# A nanobody against an actinomycete nucleotidyltransferase

Our starting design is a nanobody that sits on a nucleotidyltransferase from Actinomycetes, mainly through CDR1 and CDR3.

Target: MRATIDGTVIAEAPENDLVKIEGNWYFPPAAVTDGALSQSPTAYTCPWKGAAQYFDVVTPSGTRKDGAWSYPDLKPSAVERVGRDFAGYVAFSPGVTVGD

Starting nanobody: QVQLVESGGGSVQAGGSLRLSCAASGNTALIFIMGWFRQGPGKEREGVASISLNSGSTYYTDSVKGRFTISQDNAKNTIYLQMNSLKPEDTAMYFCAGRNYSSSLLVYPETFAYWGRGTQVTVSS

Residues are numbered sequentially along each chain, not by an antibody scheme. All structures and outcomes here are computed rather than measured, and real binding may differ.

In CDR1, Leu30 nestles among the target's Pro29, Val32, Leu37, Phe55 and Val90, while Phe32 lies against its Gln53 and Pro72. In CDR3, Tyr101 meets target Pro72 and Ala87, and Ser102 forms a backbone hydrogen bond with that proline. The binder's Gln1, Asn27, Ala29 and Asn54 add further hydrogen bonds. We compare each mutant with the template, the best design so far.

## CDR3 beside target Pro29

The mutant N100Y, Y108R is predicted to bind more tightly, and becomes the template. Asn100 touches target Pro29; the larger Tyr100 also reaches Ala87, plausibly covering more nonpolar surface. Binder Ala29 also gains contact with target Leu37. Position 108 makes no lasting contact either way, but the mutations are not tested separately.

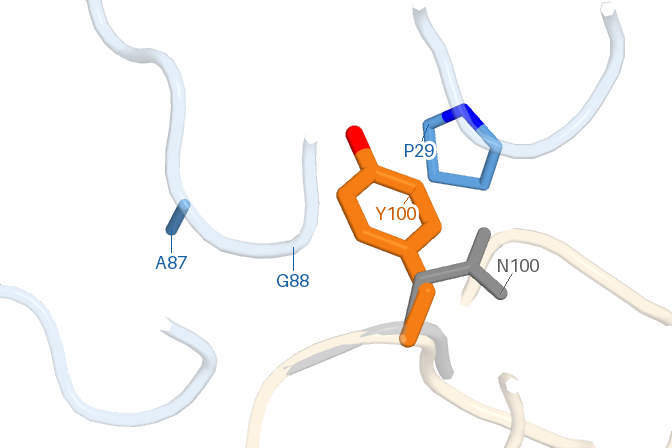
N100Y beside target Pro29, Ala87 and Gly88, with the old side chain gray, the new one orange and target residues blue. These views use one predicted model apiece and draw its polar contacts as dashes; the discussion ignores those that don't recur across predictions.

## CDR1 and its neighbors

Combining N27Y, L30I and Y100F ranks far lower. In the template, Asn27 hydrogen-bonds to target Asp34 and the backbone of Val32 and Gly35, Leu30 fills its hydrophobic patch, and Tyr100 covers target Pro29. The mutant has no reliable pose, so we cannot tell which change matters.

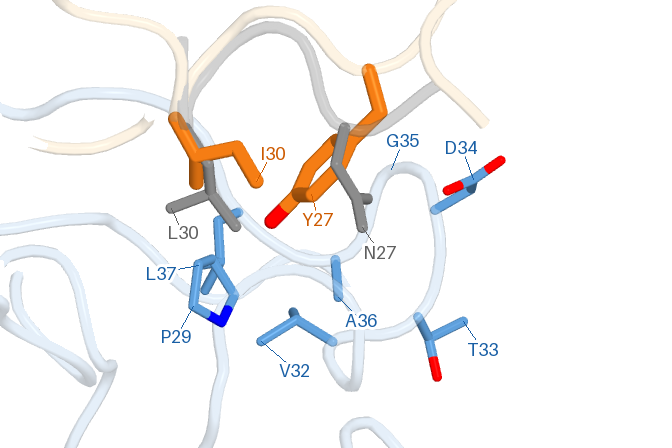
N27Y and L30I near target Pro29 and residues Val32 through Leu37.

F32H with N54H comes out far behind in the prediction. Histidines replace both the ring lying on target Gln53 and Pro72 and the amide bonded to Gln53. A more polar ring may pack less well, but the complex is too uncertain to show it.

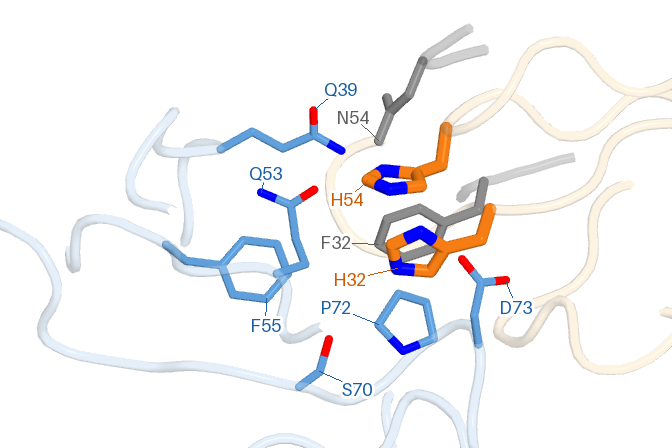
F32H and N54H near target Gln39, Gln53, Phe55 and Pro72.

G26A with N27G is predicted to bind more weakly. Gly26 only grazes target Asp34, and Ala26 makes no stable contact. Glycine at 27 gives up all of the asparagine's hydrogen bonds, a likely cost. Binder Ala29 also leaves target Leu37, although Ser102 gains a bond to the backbone of target Pro72.

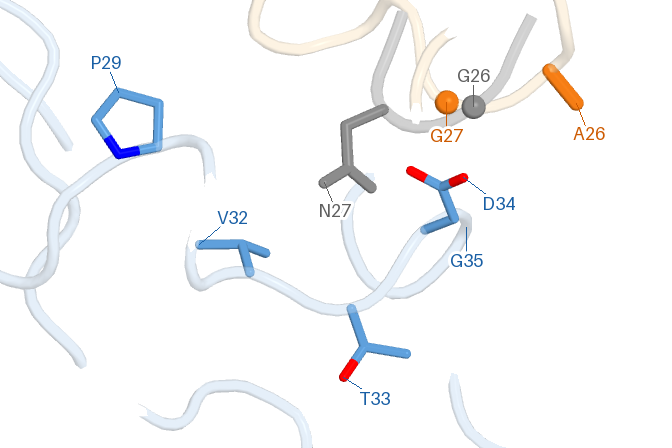
G26A and N27G beside target Val32, Thr33, Asp34 and Gly35.

The pair N27Q, N54D is predicted to impair binding greatly. Glutamine keeps the amide but is longer, and bonds to the target's Thr33 backbone in place of Asn27's partners. Asp54 loses the bond to target Gln53. A new contact between Tyr100 and target Gly88 apparently does not compensate.

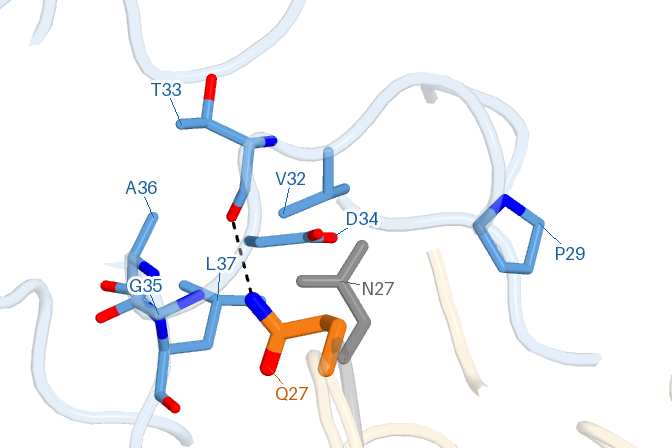
N27Q beside target residues Val32 through Leu37.

N27R with L30P ranks far lower, with no dependable pose. Arginine replaces the compact amide bonded to the target's loop. Proline shortens the side chain in the hydrophobic patch and constrains the backbone. Either could unseat CDR1.

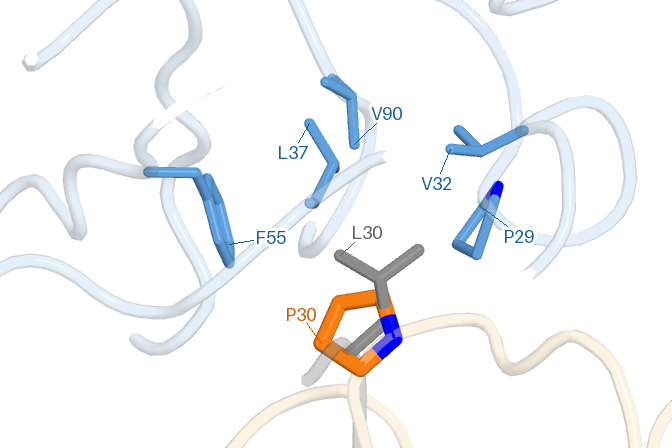
L30P, laid onto the earlier design's pose, among target Pro29, Val32, Leu37, Phe55 and Val90.

A29S with Y100W comes out behind in the prediction. Ser29 keeps the backbone bond to target Gln39 but trades alanine's packing on Leu37 and Phe55 for a bond to the Leu37 backbone. Trp100 stays on target Pro29 and bonds to the Ala87 backbone, and Ser102 adds a bond to target Pro72. Meanwhile, Leu30 loses target Leu37 and Val90, suggesting that the new bonds do not repay the lost packing.

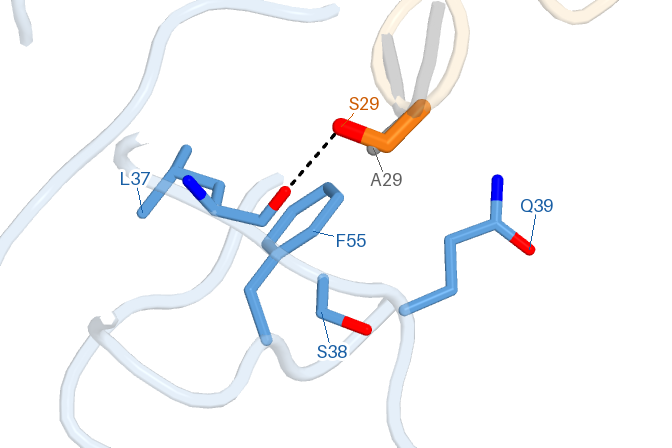
A29S beside target Leu37, Ser38, Gln39 and Phe55.

## CDR3 and the target's aspartates

Together, I33V, S102R and Y114M are predicted to improve binding, and we carry them forward. Arg102 keeps serine's backbone bond to target Pro72, lies along Pro72 and Asp73, and forms a salt bridge with Asp73. That is the likeliest benefit, since binder position 33 makes no lasting contact and Met114 merely drops tyrosine's glancing touch on target Pro29. The gain comes despite binder Ala29, Asn54 and Tyr100 losing target Leu37, Gln53 and Ala87, respectively.

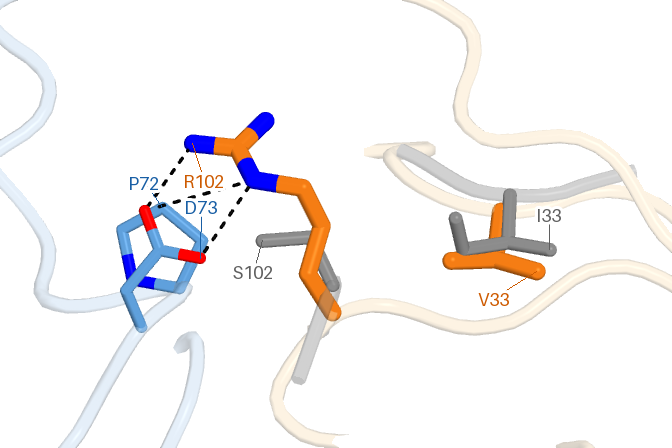
S102R and I33V, with target Pro72 and Asp73.

S55G with S103R ranks higher and becomes the template. Ser103 only brushes target Pro72 and Asp73, whereas the long, positive Arg103 reaches a salt bridge with target Asp85. Neither residue at binder position 55 holds a contact, so charge pairing is the probable explanation.

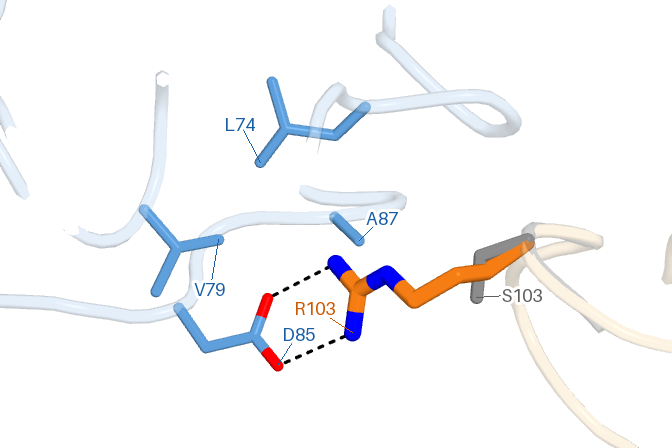
S103R near target Leu74, Val79, Asp85 and Ala87.

The mutant R102L, R103L is predicted to bind far more weakly. Both salt bridges disappear. Leu102 retains only the backbone bond to target Pro72, and Leu103 skims Pro72, Asp73 and Leu74. Nonpolar side chains seem poorly suited to this acidic surface.

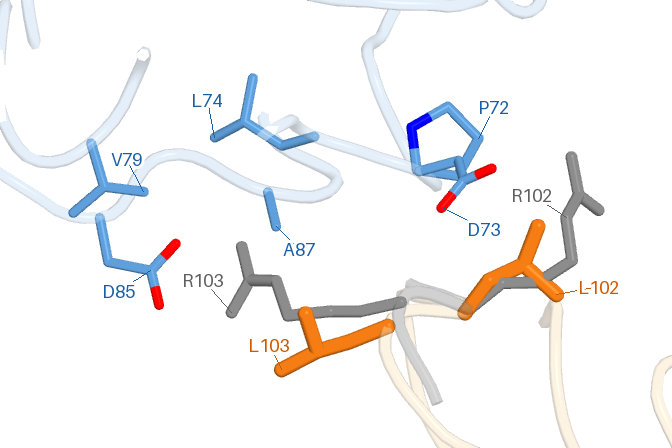
R102L and R103L near target Pro72, Asp73, Leu74 and Asp85.

N54L with R103S ranks lower. Asn54, bonded to target Gln39 in this template, gives way to a leucine that only grazes Gln53. Ser103 cannot reach target Asp85. Both losses may contribute.

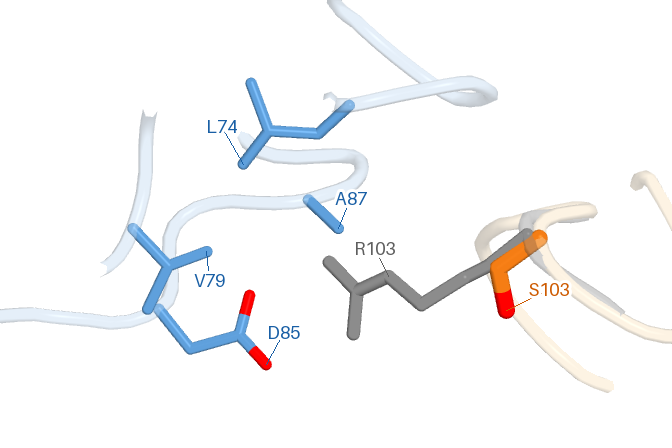
R103S near target Leu74, Val79, Asp85 and Ala87.

Restoring both serines with R102S and R103S comes out behind in the prediction. The salt bridges to target Asp73 and Asp85 go, supporting the value of the arginines as a pair. The drop is smaller than with leucines, perhaps because Ser102 adds its own hydrogen bond to the target's Pro72 backbone.

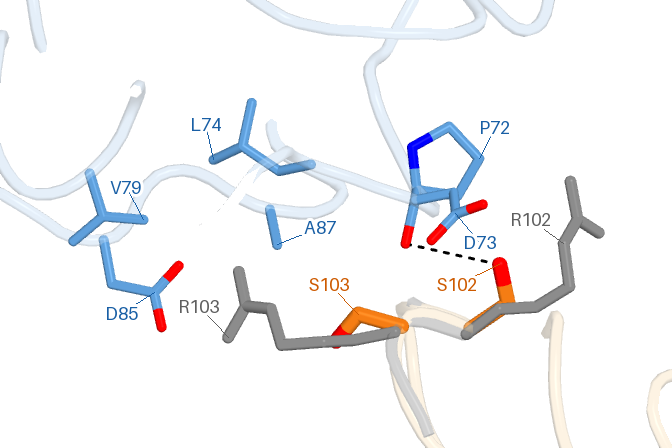
R102S and R103S near target Pro72, Asp73, Leu74 and Asp85.

## CDR1 and CDR3 around target Pro72

N27D, Y101L and R102G together rank far lower. They put a negative charge where Asn27 meets target Asp34, remove the ring on target Pro72 and Ala87, and delete Asp73's salt-bridge partner. Each could hurt, but no trustworthy pose emerges to separate them.

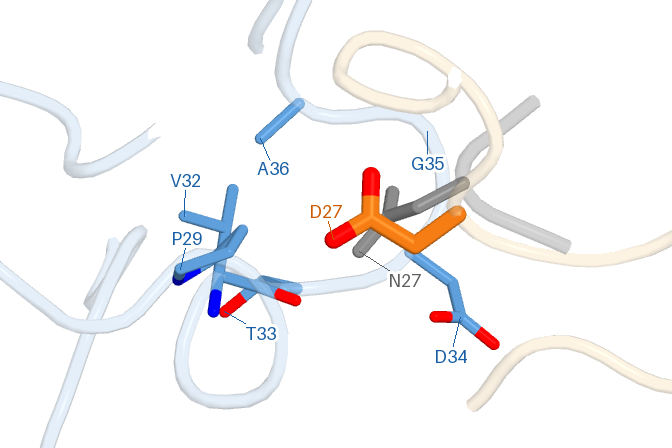
N27D, laid onto the earlier design's pose, beside target residues Val32 through Ala36.

The combination N27M, F32Y, R102H is predicted to impair binding. Met27 lies against target Val32, Asp34, Gly35 and Leu37, but lacks asparagine's hydrogen bond. Tyr32 keeps target Pro72 and loses Gln53. His102 retains the backbone bond, but offers target Asp73 a hydrogen bond in place of a salt bridge. Methionine's extra packing apparently falls short of these losses.

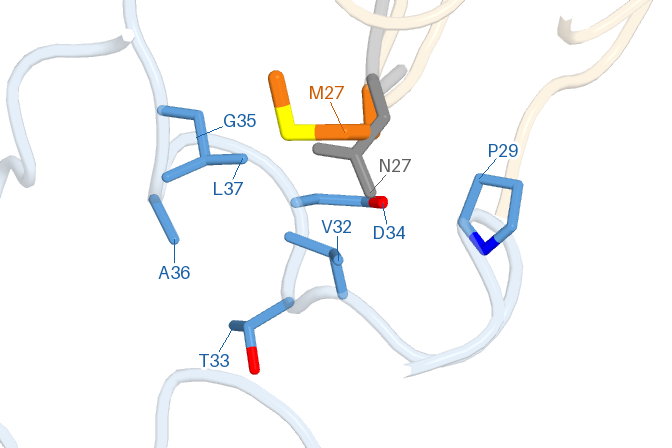
N27M beside target Pro29 and residues Val32 through Leu37.

With F32L, R102V and R103I, the nanobody is predicted to bind far more weakly. Aliphatic side chains replace the ring on target Gln53 and Pro72 and both salt-bridging arginines. The pose is unresolved, though the result echoes the double leucine mutant.

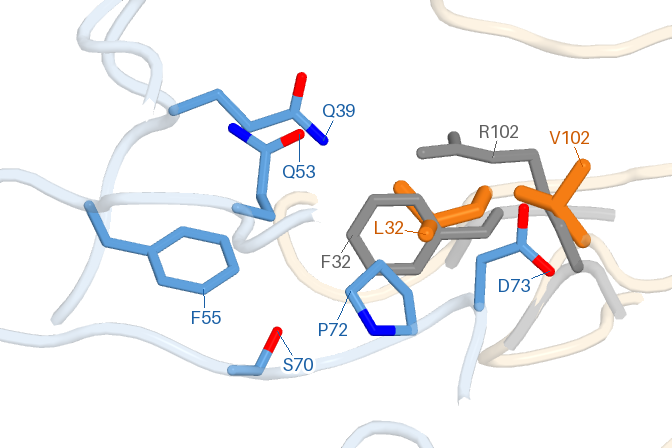
F32L and R102V near target Gln53, Phe55, Pro72 and Asp73.

F32W, Y100G and Y101L come out far behind in the prediction. The ring at 32 grows, while the tyrosines covering target Pro29, Pro72 and Ala87 are removed. Crowding or lost packing could be responsible, but there is no credible pose to examine.

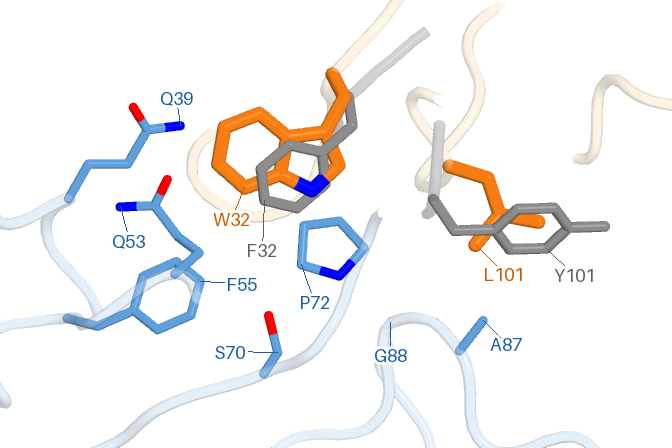
F32W and Y101L near target Gln53, Phe55, Pro72 and Ala87.

F32Y with Y100G ranks far lower. Tyr32 stays on target Pro72 and exchanges packing on Gln53 for a hydrogen bond to Ser70. Gly100 scarcely reaches target Pro29, which tyrosine covers. F32Y appears earlier in a milder drop, hinting that the glycine is costly, although the accompanying mutations differ.

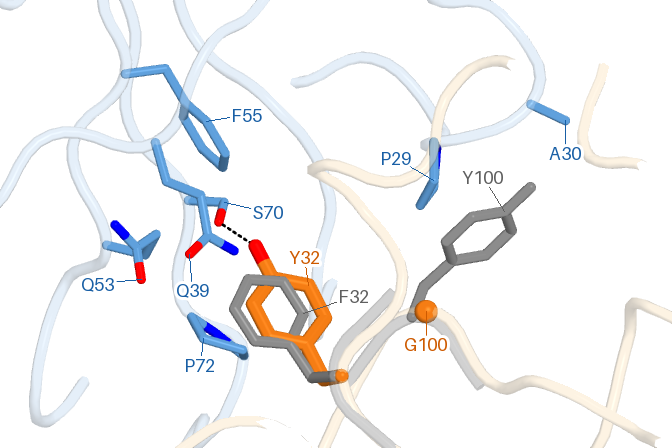
F32Y and Y100G near target Pro29, Gln53, Ser70 and Pro72.

## What this target wants

The best design carries I33V, S55G, N100Y, S102R, S103R, Y108R and Y114M. It ranks far higher than the start, and its interface is predicted with confidence.

Final nanobody: QVQLVESGGGSVQAGGSLRLSCAASGNTALIFVMGWFRQGPGKEREGVASISLNGGSTYYTDSVKGRFTISQDNAKNTIYLQMNSLKPEDTAMYFCAGRYYRRSLLVRPETFAMWGRGTQVTVSS

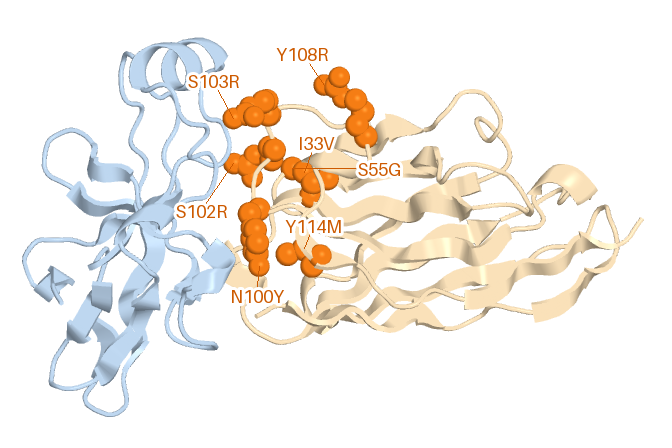
The final complex, with the target pale blue, the binder pale orange and side chains that differ from the start as orange spheres.

The predictions favor a hydrophobic core flanked by polar partners. In CDR1, that means leucine at 30 for the patch around target Leu37 and Phe55, small nonpolar alanine at 29, and phenylalanine at 32 against target Gln53 and Pro72. Asparagines at 27 and 54 supply compact hydrogen-bonding groups for the target's Val32 backbone and Gln39.

In CDR3, they favor tyrosines at 100 and 101 over the target's prolines, then arginines at 102 and 103 for target Asp73 and Asp85, with the backbone bond to Pro72 preserved.

They disfavor aliphatic residues in place of the arginines, glycine at 100, and every replacement tried for Asn27 or Phe32. Because mutations always come in groups here, these preferences for individual positions remain inferences.